Designing a minibinder against elongation factor P

The surface this binder covers is a patch of strands and adjoining loops on elongation factor P from a Candidatus Saccharibacteria bacterium. It mixes tyrosine rings and greasy side chains with polar and acidic groups. The binder is a helical protein of 68 residues.

Target sequence: MYNPTDLRKDTLIDLDGKPYKVIEYAQKQMGRGGSIVNTKLKNMINGSVVDKTFRNDARISPADISRQKVQYLYSSGDTLSLMDTESYETIDLPLSTDENIPKYILEGGEIDALMFDDKIIGFEWPKNVFLKVTQAPGGDKGNSTSSSTKEVELETGIKVQAPQFIKVGDSLKVDTRTGAYLERAK

Starting binder: GDEEKPEAFIRSKRLRQSVKAAFREQGDRQMATIVMIMDEMDDEQRAKVIKNMTPKRLSKLLAAIAAQ

Modelled complex:
Amino acid sequence: MYNPTDLRKDTLIDLDGKPYKVIEYAQKQMGRGGSIVNTKLKNMINGSVVDKTFRNDARISPADISRQKVQYLYSSGDTLSLMDTESYETIDLPLSTDENIPKYILEGGEIDALMFDDKIIGFEWPKNVFLKVTQAPGGDKGNSTSSSTKEVELETGIKVQAPQFIKVGDSLKVDTRTGAYLERAK
Amino acid sequence: GDEEKPEAFIRSKRLRQSVKAAFREQGDRQMATIVMIMDEMDDEQRAKVIKNMTPKRLSKLLAAIAAQ
Repeated sequence: MYNPTDLRKDTLIDLDGKPYKVIEYAQKQMGRGGSIVNTKLKNMINGSVVDKTFRNDARISPADISRQKVQYLYSSGDTLSLMDTESYETIDLPLSTDENIPKYILEGGEIDALMFDDKIIGFEWPKNVFLKVTQAPGGDKGNSTSSSTKEVELETGIKVQAPQFIKVGDSLKVDTRTGAYLERAK
Repeated sequence: GDEEKPEAFIRSKRLRQSVKAAFREQGDRQMATIVMIMDEMDDEQRAKVIKNMTPKRLSKLLAAIAAQ
């Protein structure tokens, strides 16, 4: 059980049998009468955001989240297809569950799914992934407008700004939160 | 019968590559990805994947094997 002052950004809590993630919080002192915590909570099942105020005597249940390693199979239209690495059962989800999976995870790649009540509600993302460059302008396209970076396409189809020395076949470290180029892998 | 051939598929990389290529040509990328994943497994793991397939997926696999 949490007290409201235990809440932090990204804490997962159970409200009325549903998993919510704390996306913002602010504690406010109310003089001798105690304090309150104002939160913005994301419903992890449907993505909606709600405001919730907790009084300092509130008892807040942690969400019972487990992790399950899955492999990304394929996405098409609005469907995301995965396979459980332990049972080998296939799982189809709405792509809206996480539209970033096909952008940063190769077909056959692994990621940890977050489980609540035997359902996938999201994924635990690594901070970085490595993706190979499939298209890049050459340095001899050099009538360019003097940018220190150029747009390259990676093997998942996403595009990033990268240094001019990057070429097709290079493996790039990419920030999964922002989509930005971080460095070239060796 | 073409159904005794799951053992051949489990054991033969050449057959798995043929089947994967066939699924890619058909546009069945889900099945092609499953076969690609199985190629990195050992025989016991491949057998478990097949055991846990839905009847629809198993039917697709067996048909693709038989066509090779």

Every structure here, and every gain, loss or tie, is computed rather than measured. Each trial makes one mutation in the parent, meaning the best design so far. The binder starts with its third helix lying across the target's strands near Leu73, its fourth beside the target's Tyr88, and its fifth reaching the target's Thr90.

Problem 1. What happens with phenylalanine in place of Ile34, in the binder's third helix?

Solution. The mutation is predicted to diminish binding. Ile34 rests against the target's Leu73, and a rigid ring may be hard to fit there. The variant's placement is too uncertain to tell what the ring touches. Isoleucine stays.

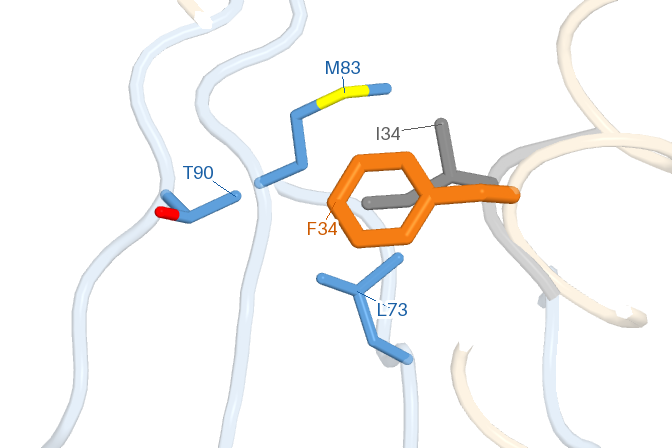
Phenylalanine (orange, new) in place of Ile34 (gray, old), with the target's Leu73, Met83 and Thr90 in blue. Each close-up shows one of several predicted models, with close polar atoms joined by dashes; the text counts only contacts that most of the models share.

Problem 2. How does alanine in place of Asn52, in the binder's fourth helix, fare?

Solution. It comes out ahead in the prediction and joins the parent. Asn52 forms a hydrogen bond to the backbone of the target's Ser87, whereas alanine sits against the target's Tyr88. A small nonpolar contact with the ring seems worth more than that bond.

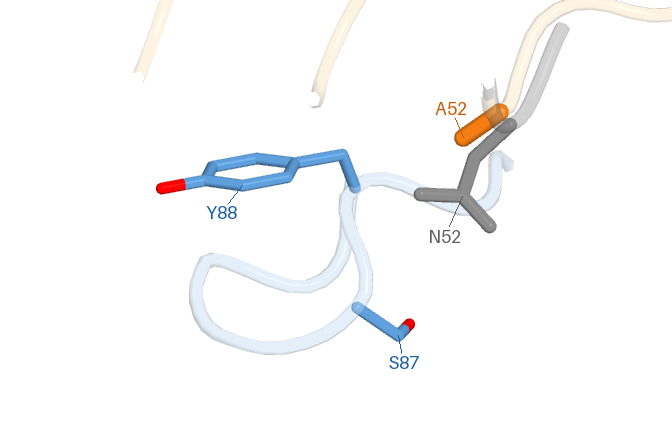
Alanine in place of Asn52, with the target's Ser87 and Tyr88.

Problem 3. What does alanine in place of Val49, in the same helix, do?

Solution. The prediction is essentially unchanged. Both residues touch the target's Tyr88, so valine's extra carbons appear to add little. The parent keeps valine.

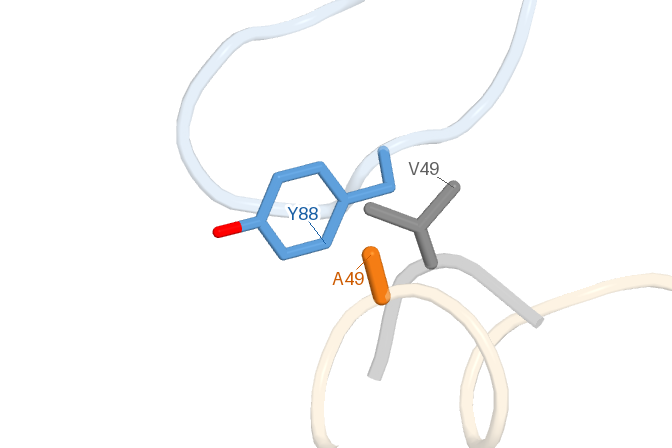
Alanine in place of Val49, beside the target's Tyr88.

Problem 4. What follows from isoleucine in place of Thr33, in the binder's third helix?

Solution. This variant falls behind in the prediction and is dropped. Isoleucine keeps threonine's contacts with the target's Leu73 and Glu107, but has no hydroxyl to hydrogen-bond to the Leu73 backbone, a likely cost. The binder's Gln30 also loses touch with Leu73.

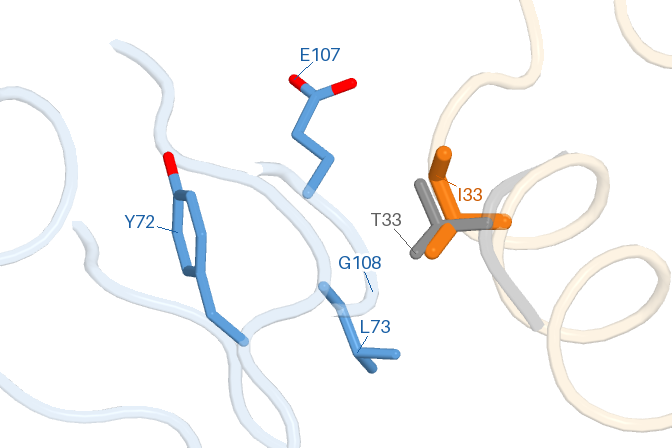
Isoleucine in place of Thr33, with the target's Tyr72, Leu73, Glu107 and Gly108.

Problem 5. How does leucine in place of the binder's Ile34 compare?

Solution. It is predicted to diminish binding sharply and is discarded. Both isomers touch the target's Leu73, so the contacts do not explain the loss. Where the side chain branches may matter to the fit.

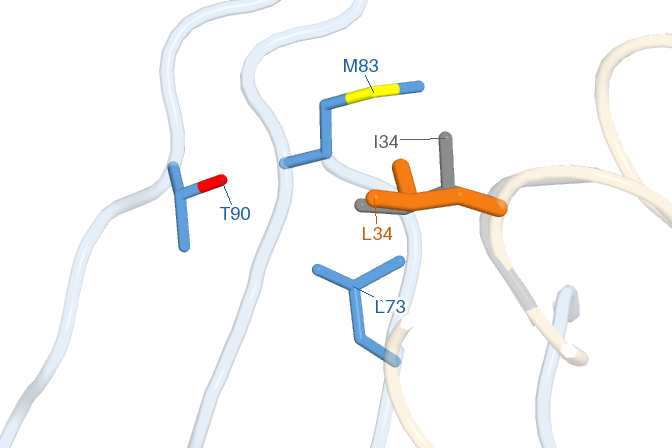
Leucine in place of Ile34, near the target's Leu73, Met83 and Thr90.

Problem 6. What is the effect of methionine in place of Ile37, in the binder's third helix?

Solution. Predicted binding diminishes, so isoleucine remains. Ile37 nestles against the target's Gln71, Met83 and Gly108. Methionine keeps these neighbours and also reaches Leu73, but its flexible chain perhaps fills the space less snugly.

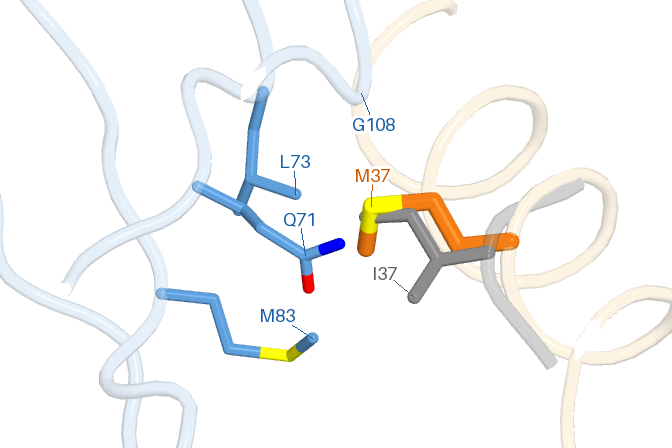
Methionine in place of Ile37, with the target's Gln71, Leu73, Met83 and Gly108.

Problem 7. What comes of leucine in place of Lys5, in a loop near the start of the binder?

Solution. The mutation is predicted to boost binding and is carried forward alongside Ala52. Neither residue makes lasting contact with the target, so the interface offers no explanation. Any benefit is presumably indirect.

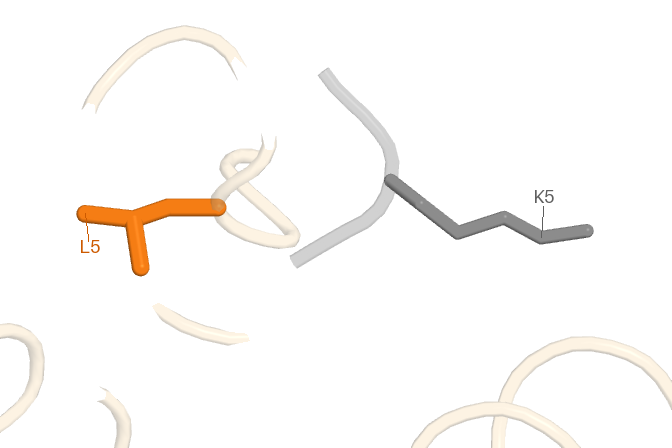
Leucine in place of Lys5, with the old binder laid onto the new pose and no target residue close enough to draw.

Problem 8. What happens with glutamate in place of Lys48, in the binder's fourth helix?

Solution. The two come out about level in the prediction, and lysine stays. Each lies against the target's Tyr88. Since their charges are opposite, the contact probably relies on the carbon stretch they share.

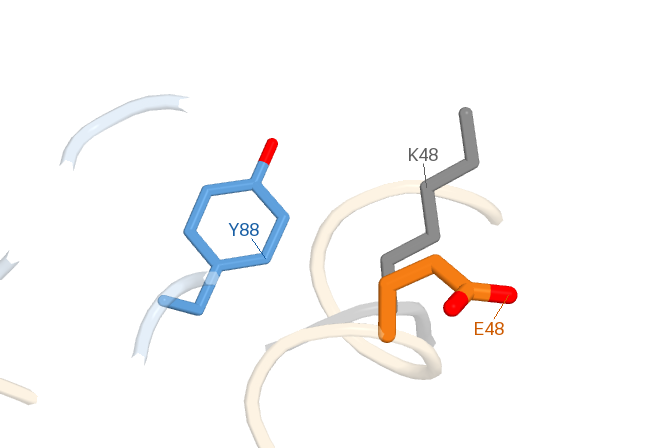
Glutamate in place of Lys48, beside the target's Tyr88.

Problem 9. How does valine in place of the binder's Thr33 fare?

Solution. It trails the parent in the prediction and is set aside. Valine has nearly threonine's shape and still touches the target's Leu73 and Glu107, but the hydrogen bond to the Leu73 backbone is gone. With size matched, the missing hydroxyl is the likeliest cause.

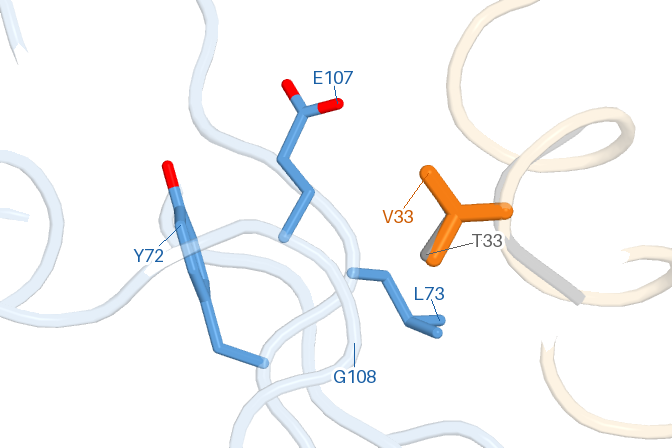
Valine in place of Thr33, with the target's Tyr72, Leu73, Glu107 and Gly108.

Problem 10. What does histidine in place of the binder's Ile34 do?

Solution. It comes out far behind in the prediction and is dropped. Histidine still meets the target's Leu73, though a polar ring is probably a poor partner for it. Elsewhere, the binder's Thr33 gains a hydrogen bond to the target's Glu107, while the binder's Arg57 loses its bond to the target's Thr90.

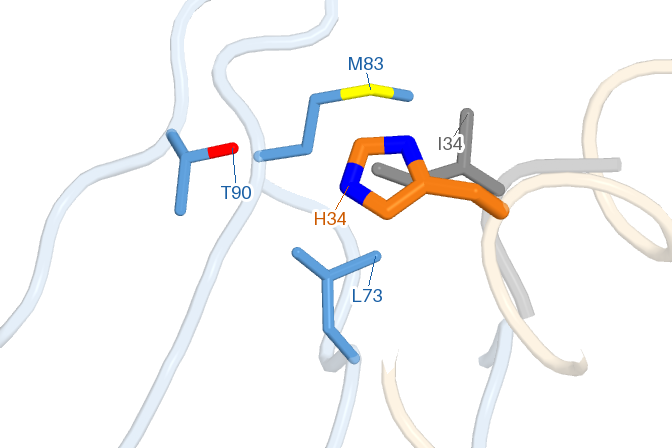
Histidine in place of Ile34, near the target's Leu73, Met83 and Thr90.

Problem 11. What follows from valine in place of the binder's Ile37?

Solution. The mutation is predicted to diminish binding and is not kept. Shorter by one carbon, valine touches the target's Gln71 but no longer Met83 or Gly108, which suggests unfilled space. A new contact between the binder's Gln30 and the target's Tyr74 apparently does not compensate.

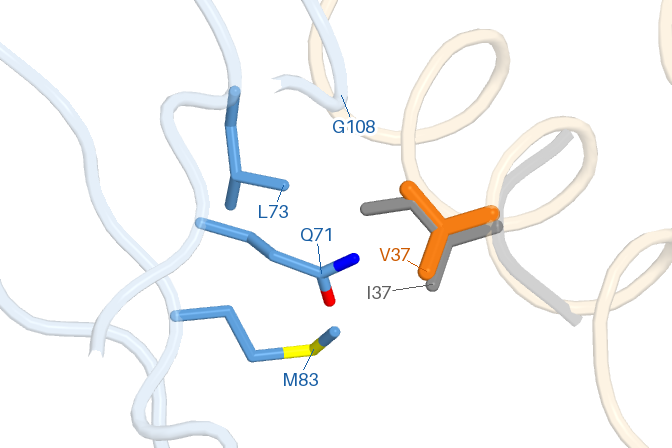
Valine in place of Ile37, with the target's Gln71, Leu73, Met83 and Gly108.

Problem 12. How does serine in place of Thr54, in a binder loop, compare?

Solution. Predicted binding hardly moves, and threonine stays. Neither residue steadily engages the target. The binder's Gln30 again picks up the target's Tyr74, without evident benefit.

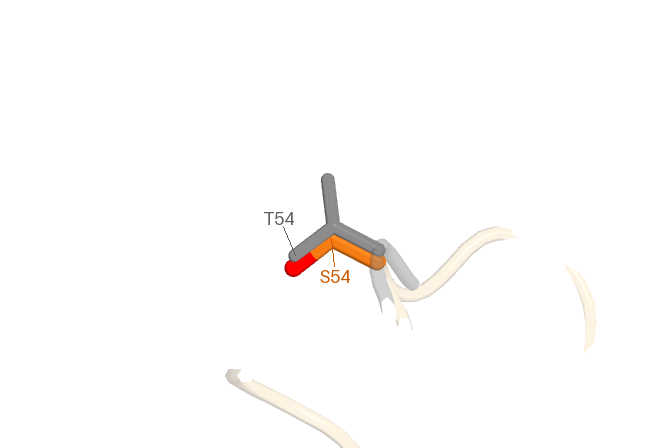
Serine in place of Thr54, with no target residue near enough to draw.

Problem 13. What is the effect of leucine in place of Arg29, in the binder's third helix?

Solution. The variant comes out behind in the prediction, so arginine remains. Arg29 lies against the target's Tyr74 and forms a salt bridge with its Glu107. Leucine keeps only the ring contact, and the lost charge pair probably accounts for the drop, even though the binder's Gln30 also reaches Tyr74.

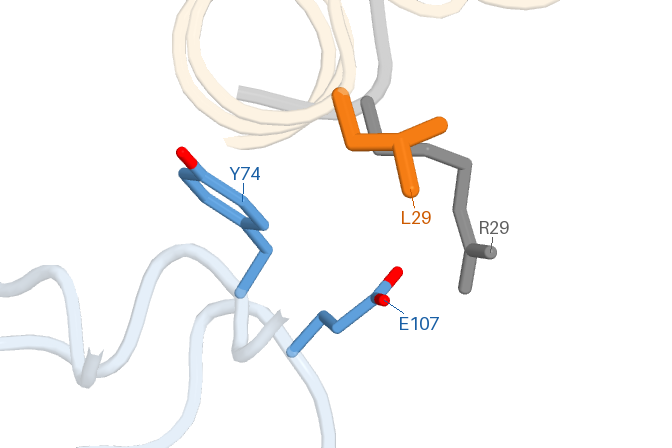
Leucine in place of Arg29, with the target's Tyr74 and Glu107.

Problem 14. What comes of isoleucine in place of the binder's Lys48?

Solution. It is predicted to diminish binding and is discarded. Isoleucine still touches the target's Tyr88, and the binder's Gln45 gains a hydrogen bond to that tyrosine, but the binder's Ala52 loses contact with it. Branching near the backbone may disturb how the helix meets the ring.

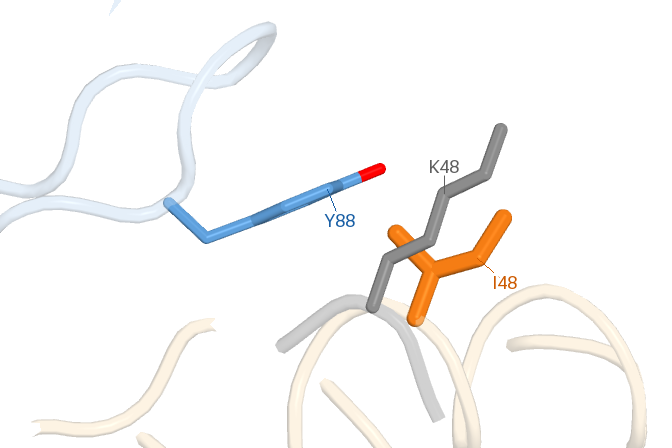
Isoleucine in place of Lys48, beside the target's Tyr88.

Problem 15. What happens with glutamine in place of Arg57, in the binder's fifth helix?

Solution. Glutamine comes out ahead in the prediction, joining Leu5 and Ala52 in the parent. Arginine both leans on the target's Thr90 and hydrogen-bonds to it, while glutamine keeps just the bond. A shorter, neutral side chain may make that bond with less loss of freedom.

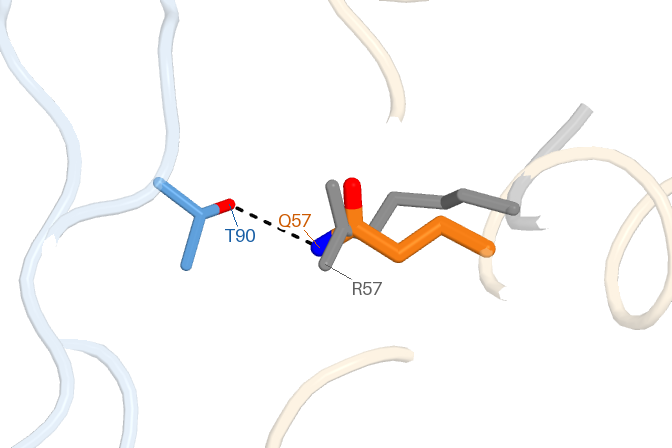
Glutamine in place of Arg57, beside the target's Thr90.

Problem 16. How does tyrosine in place of the binder's Thr33 fare?

Solution. It is predicted to diminish binding greatly and is dropped. Threonine sits close enough to bond to the backbone of the target's Leu73, probably leaving no room for a ring. The variant cannot be placed reliably, so its contacts are unknown.

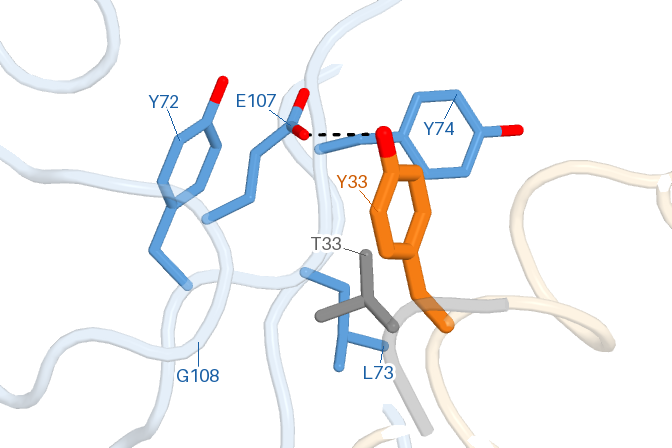
Tyrosine in place of Thr33, with the target's Tyr72, Leu73, Tyr74, Glu107 and Gly108.

Problem 17. What does alanine in place of the binder's Lys48 do?

Solution. The prediction puts it far behind, and lysine stays. How this variant sits on the target is uncertain. Alanine may be too short to cover the target's Tyr88 as lysine and glutamate do.

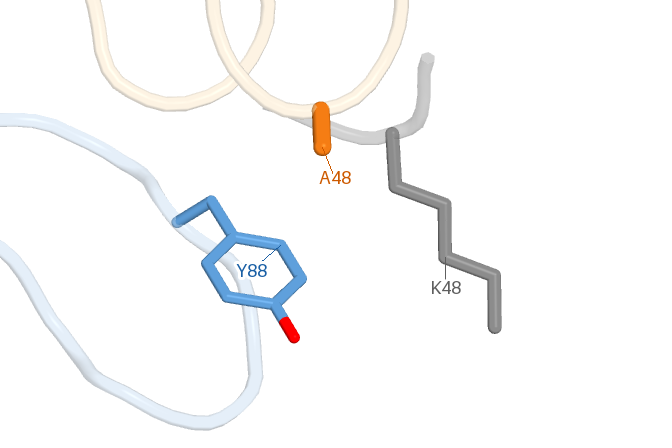
Alanine in place of Lys48, with the variant laid onto the parent's pose beside the target's Tyr88.

Problem 18. What follows from tyrosine in place of the binder's Ala52?

Solution. Predicted binding diminishes steeply, so alanine remains. Tyrosine gives up alanine's contact with the target's Tyr88 and only grazes Ser87. The space beside the ring seems to suit a small residue.

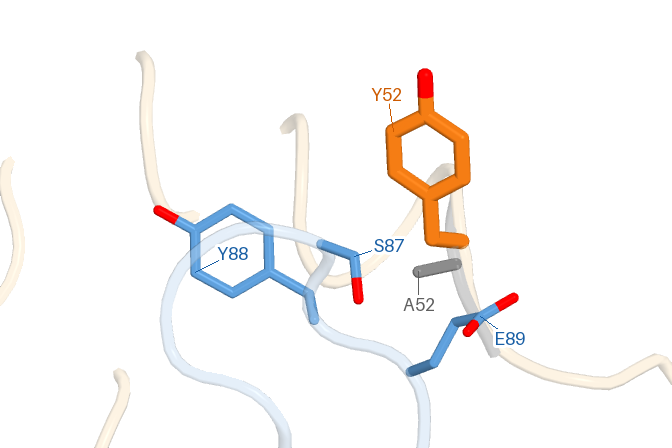
Tyrosine in place of Ala52, with the target's Ser87, Tyr88 and Glu89.

The best design overall carries leucine in place of Lys5, alanine in place of Asn52 and glutamine in place of Arg57. It comes out far ahead of the starting binder in the prediction, with a confidently modelled interface.

Final binder: GDEELPEAFIRSKRLRQSVKAAFREQGDRQMATIVMIMDEMDDEQRAKVIKAMTPKQLSKLLAAIAAQ

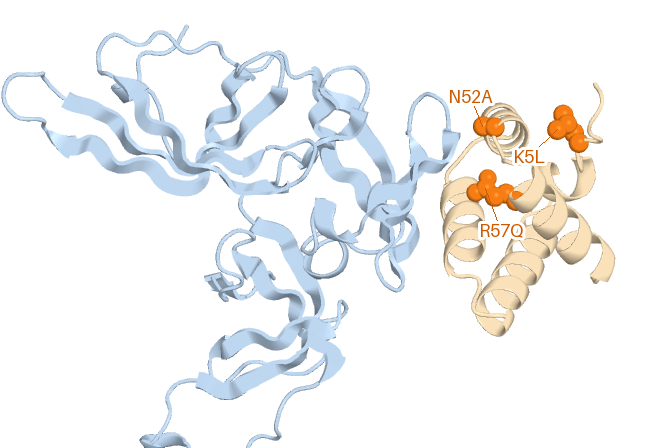
The whole final complex, with the target pale blue, the binder pale orange and the side chains that differ from the start as orange spheres.

Along the target's strands, the predictions favor a closely fitted third helix. Binder position 29 suits arginine, which pairs with the target's Glu107, and position 33 suits threonine, whose hydroxyl reaches the backbone of the target's Leu73. Isoleucine is preferred at 34, against that leucine, and at 37, against the target's Gln71, Met83 and Gly108. The binder's Gln30 hydrogen-bonds to the target's Ser81, but is never varied.

Around the target's Tyr88, the predictions favor a long, flexible side chain of either charge at binder position 48, valine or alanine at 49, and alanine at 52, with the binder's untested Met41 also touching the ring. Glutamine at 57 suits the target's Thr90, and leucine at 5 helps for reasons unknown. They disfavor rings at 33, 34 and 52, losing the charge at 29 or the hydroxyl at 33, short or branched residues at 48, and even close relatives of isoleucine at 34 and 37.